# Side-chain replacements in a minibinder against XisI

The target was the XisI protein of an Anaerolineae bacterium, and the chain used here may represent one domain of it.

Target sequence: MNDTPQLIHIVQYEVDDYAKGTTFGGITYPISDAERQTYSVIIVPDVPRKYKAGVVVVARVLNDKVIIDEDITDRPLWEELVRAGIPREQIILAYAGEKAPEPPES

Starting minibinder, 81 residues: SLRELAAQYPRPHRLIARELPDGIINGARLVDVNGEEVTKFFGLDLSVEELRAFAEEVARMIDSRVASIEREGDTFYVDFQ

Here is the predicted structure of the unmutated complex.
């Protein structure tokens, strides 16, 4: 079982990978909120009037779990996290209807 | 252009797309014969029925033709020639 700092490192690394390489019709950006342990990639289209900017993937680290809130890709983030050493049971596919724990109140 | 980019990668190419739980295809990858990523596509907003038309559009952009479309689970593989 990975501890939380190692879990954060793996999740951020794997999420940021979705901003690498070429995306047809737009530019991808990694966007992180380390205070809330939330990591994402967005896409900004080349022709903004025709398409809206959007989320590609969003993952959060909460306690010993990784919650994937959004993944529109053909290369699922959860498979990459498993390949990187995070057990499947620590991954919650919220975008697919799995129940995520509530975050602590601020 | 996609044509110029794809020309840098050995043929044949393949498009890989995945149907999300809501039935929509939003993301895809174009790969070369060795599996190297040529480019990604995000925000496609396609139904499964629309995939062939999109694949044919990609084929035109890379000077190819759609040879086959195969489904394996939630993933579609488009082979070009």

The site on the target centred on two loop stretches, K20 to F24 and I72 to P76. Around them lay the strand residues T28, I43, V56 and D71 and the helical residues Y18, E79, Y95 and A96. All structures and outcomes were computed, not measured: each effect came from comparing how modelled interfaces were rated. Every variant was built on, and judged against, the best design so far, termed the reference.

## T39I

Binder T39, in the third strand, rested against target T22 and formed hydrogen bonds to the backbone of T22 and F24. With isoleucine in its place, the design outperformed the starting sequence in silico and became the reference.

I39 gave up those hydrogen bonds but packed against target T22, T23 and F24, while binder P21 gained contact with target Y95. Isoleucine retains the β-branching that suits a strand, and its larger nonpolar surface probably served this loop better than a hydroxyl.

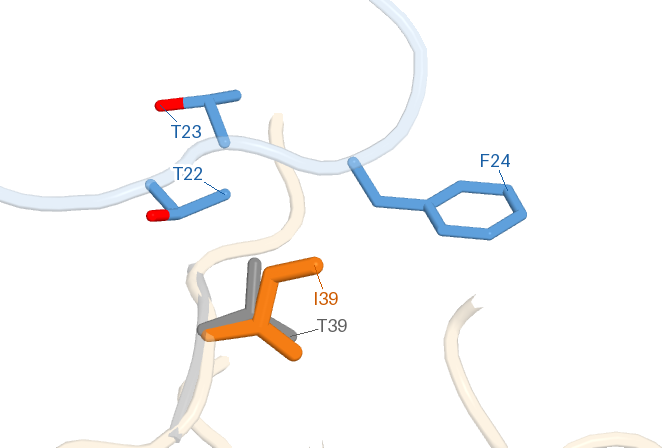
T39I beside target T22, T23 and F24, with the old side chain in gray, the new one in orange and target residues in blue. Each close-up shows one of several predicted models, with close polar atoms joined by dashes; a bond that most other predictions lack is treated as absent in the text.

## A28N

Binder A28, in the second strand, only grazed target D74. Its replacement by asparagine made the design far less likely to bind, by the model, and was discarded.

N28 was equally marginal to D74, so the contacts did not explain the loss. A larger, polar side chain may have fitted poorly within the binder's sheet.

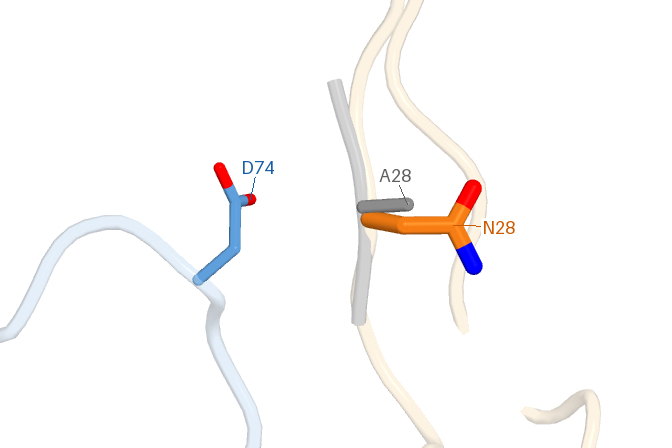
A28N with target D74.

## R29E

Binder R29, also in the second strand, lay against target D74 and R75, forming a salt bridge with the former despite the like charge of the latter. Reversing its charge gave a design expected to be a much weaker binder, and arginine stayed.

The model could not place this variant reliably. Glutamate might have complemented R75, but losing the salt bridge and bringing an acid up to D74 presumably mattered more.

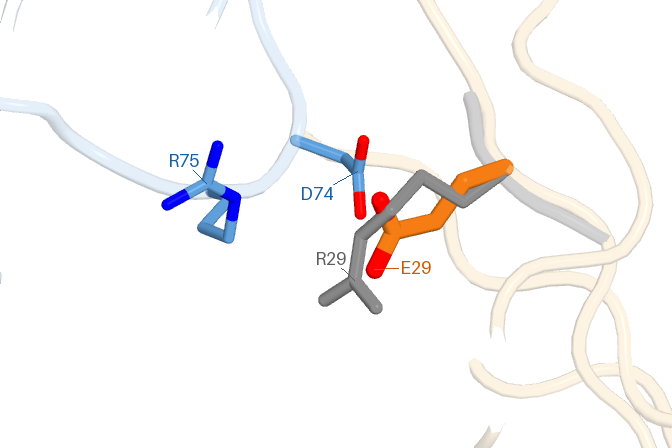
R29E near target D74 and R75, with the variant superimposed on the earlier design's pose.

## I16E and K40T

Binder I16, in the first strand, had only slight contact with target D74. Binder K40, in the third, hydrogen-bonded to the backbone of target K20 and paired its own backbone with T22 and F24. Replacing both caused the design to underperform severely in silico, and neither change was kept.

No dependable binding arrangement emerged. Glutamate may have repelled D74, or threonine may have been too short to reach the K20 backbone, but the two effects could not be separated.

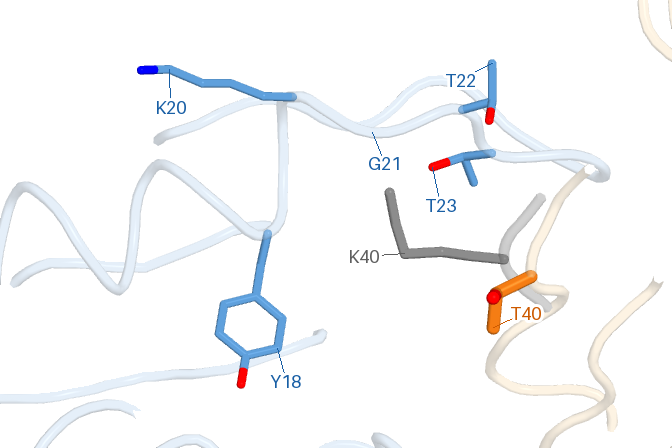
K40T with target Y18, K20, G21, T22 and T23.

## N26Q

Binder N26 sat in a loop, against target I72. Lengthening it to glutamine made the design more likely to bind, by the model, and this variant took over as the reference.

Q26 still contacted I72 and acquired no new partner. The extra methylene may have fitted the nonpolar isoleucine more closely, although the contacts alone did not show why it helped.

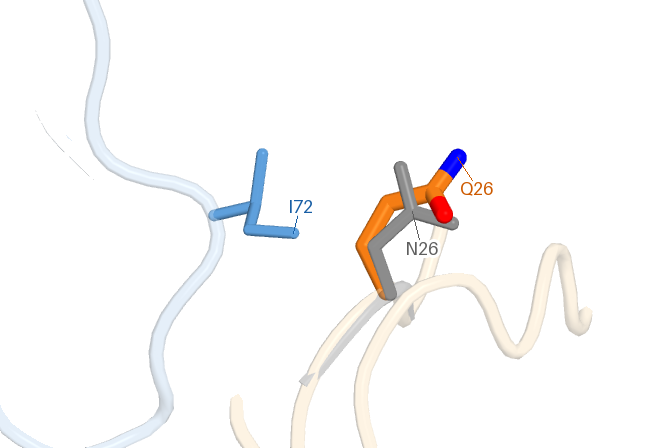
N26Q with target I72.

## V48P

Binder V48, in the second helix, had no persistent contact with the target. The proline variant performed about as well as the reference in silico and was not adopted.

P48 likewise stayed off the interface. Proline often disrupts helices, but was perhaps tolerated because this position lay near the start of one.

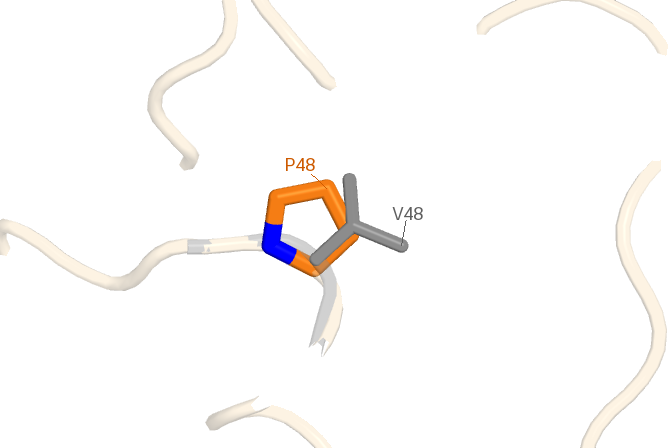
V48P, with no target residue close enough to be drawn.

## I39Q

Binder I39 packed against target T22, T23 and F24. With glutamine there, the design was expected to bind far more weakly, so isoleucine remained.

Q39 hydrogen-bonded to T22 and still touched T22 and F24, but no longer T23. Both threonine and glutamine had thus offered hydrogen bonds here and fallen behind isoleucine, suggesting that nonpolar coverage of the loop counted for more.

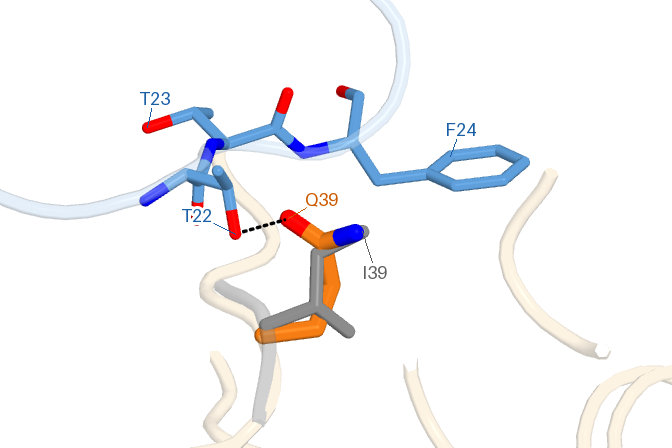
I39Q with target T22, T23 and F24.

## Q81N

Q81, the binder's C-terminal residue in the fifth strand, did not engage the target consistently. Shortening it to asparagine left the modelled likelihood of binding essentially unchanged, and the reference stood.

N81 found no partner either, as would be expected of a conservative replacement away from the site.

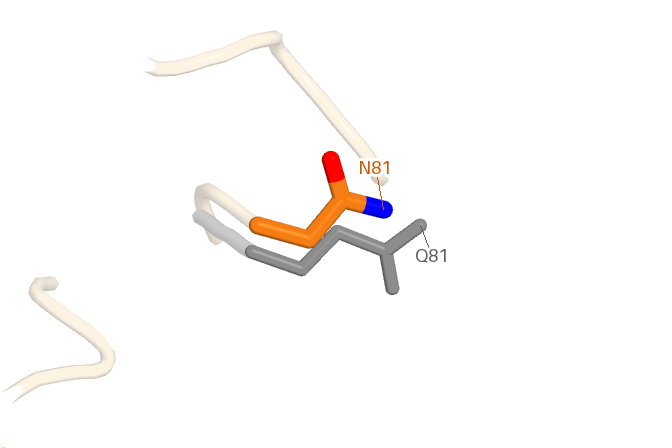
Q81N, with no target residue near enough to show.

## E37D and V38D

In the binder's third strand, E37 brushed target K20, G21 and T22, and V38 brushed T22. The variant with aspartate at both positions underperformed by a wide margin in silico and was set aside.

D37 lost steady contact with the target, while D38 remained at the edge of T22. Binder K40 gained contact with target T23, but binder I39 lost it, and binder M61 parted from target F24. Aspartate is a poor strand former and may have distorted this segment, though this variant could not assign the loss to either replacement.

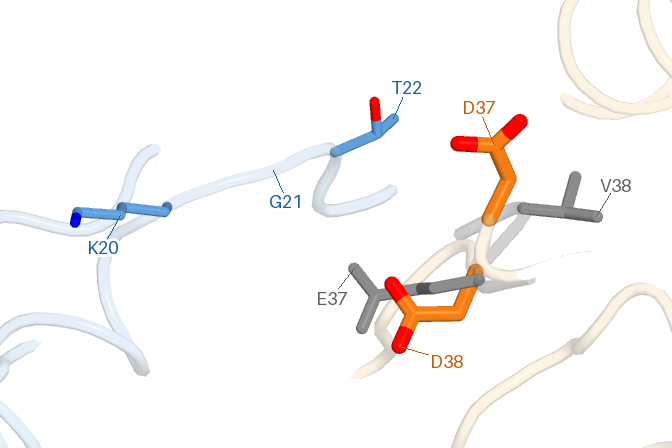
E37D and V38D with target K20, G21 and T22.

## S64A

Binder S64 occupied a loop with no lasting target contact. The alanine variant was about as likely to bind, by the model, and serine was retained.

A64 also stayed clear of the target, so the hydroxyl apparently contributed little to the interface.

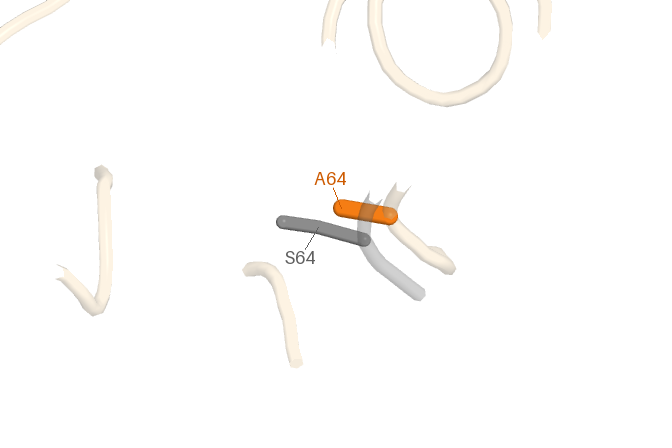
S64A, with no target residue within drawing range.

## I24K and T75S

Neither binder I24, in a loop, nor binder T75, in the fifth strand, touched the target steadily. Replaced together, they yielded a design expected to be a stronger binder, which became the new reference.

K24 and S75 made no steady contacts either, and binder R18 lost a hydrogen bond to the backbone of target T73, so the contacts left the gain unexplained. Lysine may have suited an exposed loop or the acidic target better than isoleucine, but neither replacement could be credited alone.

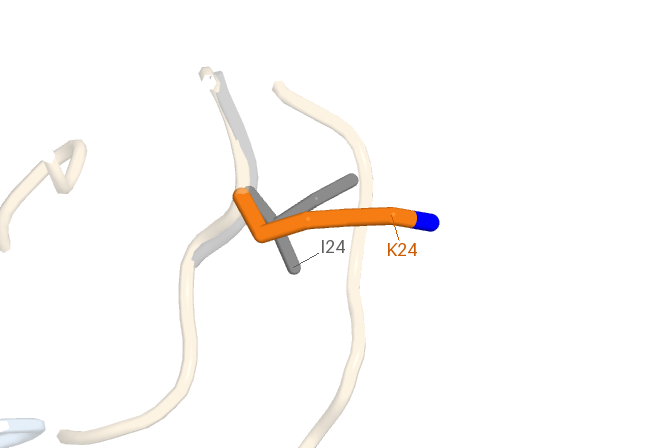
I24K, with no target residue close enough to appear.

## K40W and F41L

Binder K40 hydrogen-bonded to the backbone of target K20, T22 and F24, and its neighbour F41 lay against target F24. With tryptophan and leucine at these positions, the design was much less likely to bind, by the model, and the pair was rejected.

The binder's placement became uncertain. Tryptophan may have crowded the strand pairing, and leucine removed an aromatic partner of F24. Either or both could have been responsible.

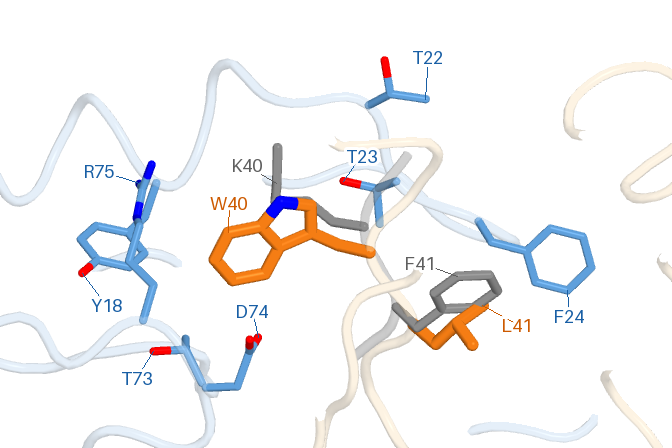
K40W and F41L with target Y18, T22, T23, F24, T73, D74 and R75.

## A17S

Binder A17, in the first strand, made only glancing contact with target D74. The serine variant underperformed in silico and was not carried forward.

S17 met D74 no more closely, but contacts shifted elsewhere. Binder L5 gained packing on target T22 and F24, and binder Y9 a hydrogen bond to T22, whereas binder I39 lost T22 and T23 and binder M61 lost F24. The added hydroxyl may have altered how the binder sat, trading the packing of I39 for less useful contacts.

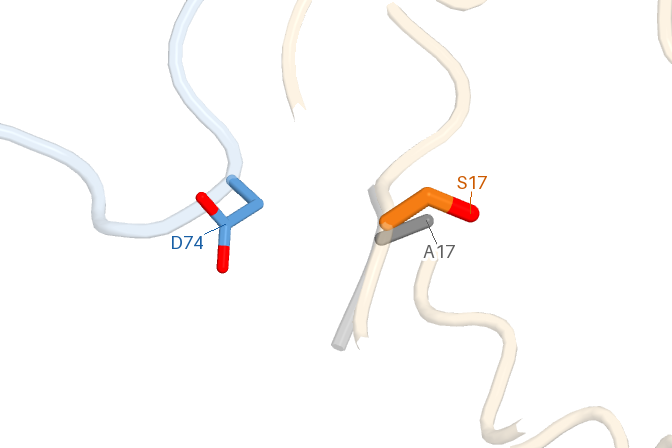
A17S with target D74.

## R29N

Binder R29 packed against target D74 and R75 and formed a salt bridge with D74. Neutral asparagine at this position produced a far weaker predicted binder, and the reference was unchanged.

N29 scarcely reached D74. Since no negative charge had been introduced this time, the results for glutamate and asparagine together suggested that arginine's reach and salt bridge were needed, despite the nearby R75.

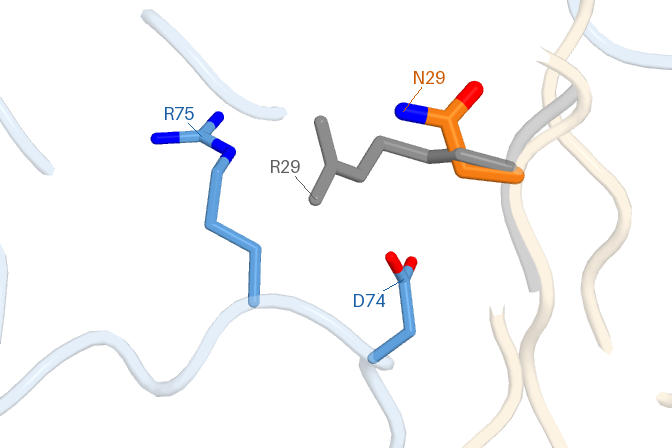
R29N with target D74 and R75.

## I16G and K40R

Binder I16 lay at the fringe of target D74, while binder K40 bonded to the backbone of target K20, T22 and F24. The variant with glycine and arginine was less likely to bind, by the model, and was dropped.

G16 remained marginal to D74. R40 kept lysine's bonds, packed on target G21, and added hydrogen bonds to the Y18 backbone and to T23 and T28. However, binder L5, Y9, I39 and M61 exchanged contacts just as they had with A17S. The lost packing, or a strand loosened by glycine, may have outweighed the new bonds; arginine's own effect remained unknown.

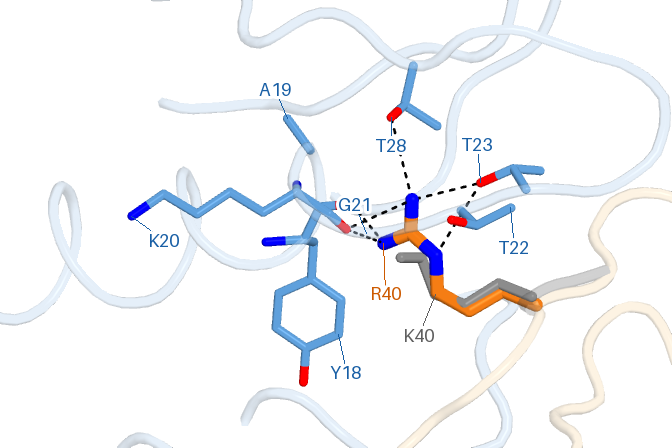
K40R with target Y18, A19, K20, G21, T22, T23 and T28.

## E37D

Binder E37 lightly touched target K20, G21 and T22. Aspartate at this position alone performed on a par with the reference in silico, and glutamate was kept.

D37 again withdrew from the target, and binder K40 came near the like charge of target R75, at no evident cost. This pointed to V38D, alone or in combination, as the likely cause of the earlier loss with both aspartates, although the reference had since changed.

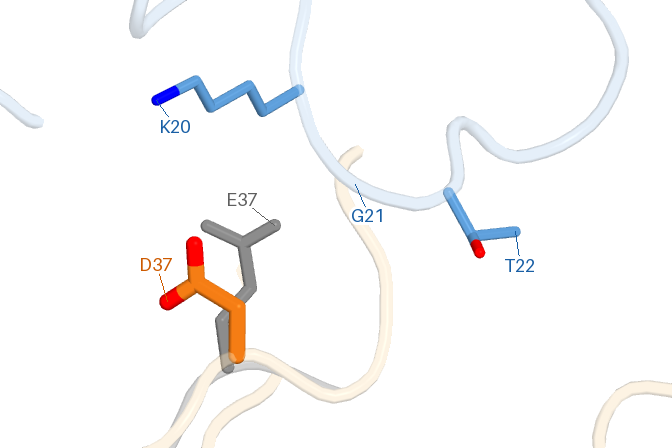
E37D with target K20, G21 and T22.

## The final design and what the target favored

The best design carried I24K, N26Q, T39I and T75S. It was far more likely to bind than the starting design, by the model, and its interface was predicted with confidence.

Final sequence: SLRELAAQYPRPHRLIARELPDGKIQGARLVDVNGEEVIKFFGLDLSVEELRAFAEEVARMIDSRVASIEREGDSFYVDFQ

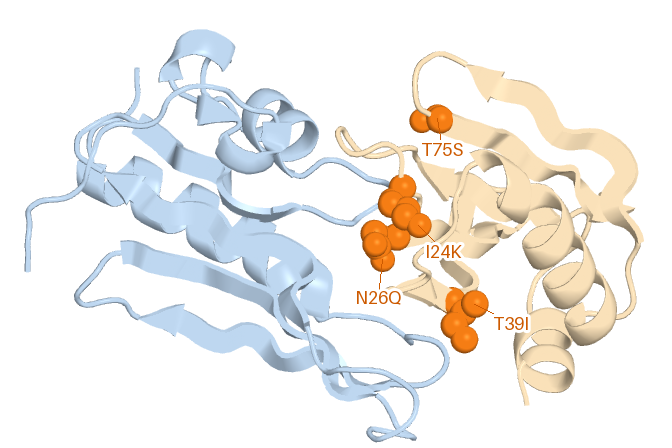
The final complex, with the target in pale blue, the binder in pale orange and side chains that differ from the start as orange spheres.

The predictions favored a binder that engaged both target loops through backbone pairing and side-chain packing. At the target's K20 to F24 loop, binder position 39 did best with branched, nonpolar isoleucine. Binder K40 supplied backbone hydrogen bonds, and binder L2, F41 and M61 gathered around target F24. K40 and F41 were changed only in double replacements, all unfavorable, so keeping them was the cautious choice.

At the target's I72 to P76 loop, the model favored long, positively charged arginine at binder position 29, opposite D74, and glutamine over asparagine at position 26, against I72. Other contacts went untested: binder G27 paired with the backbone of target I72, F42 packed among target T28, I43, V56, I72 and T73, and binder R18, L20 and P21 extended the interface across target D74, P76, I72, Y95 and A96. Away from the site, binder K24 and S75 were favored as a pair, while the replacements at 48, 64 and 81 made little difference.

The predictions argued against polar side chains at binder position 39, shorter neutral or acidic ones at 29, polar replacements for the alanines at 17 and 28, and probably aspartate at 38. Additional hydrogen bonds did not rescue any variant in which position 39 lost packing against the target loop.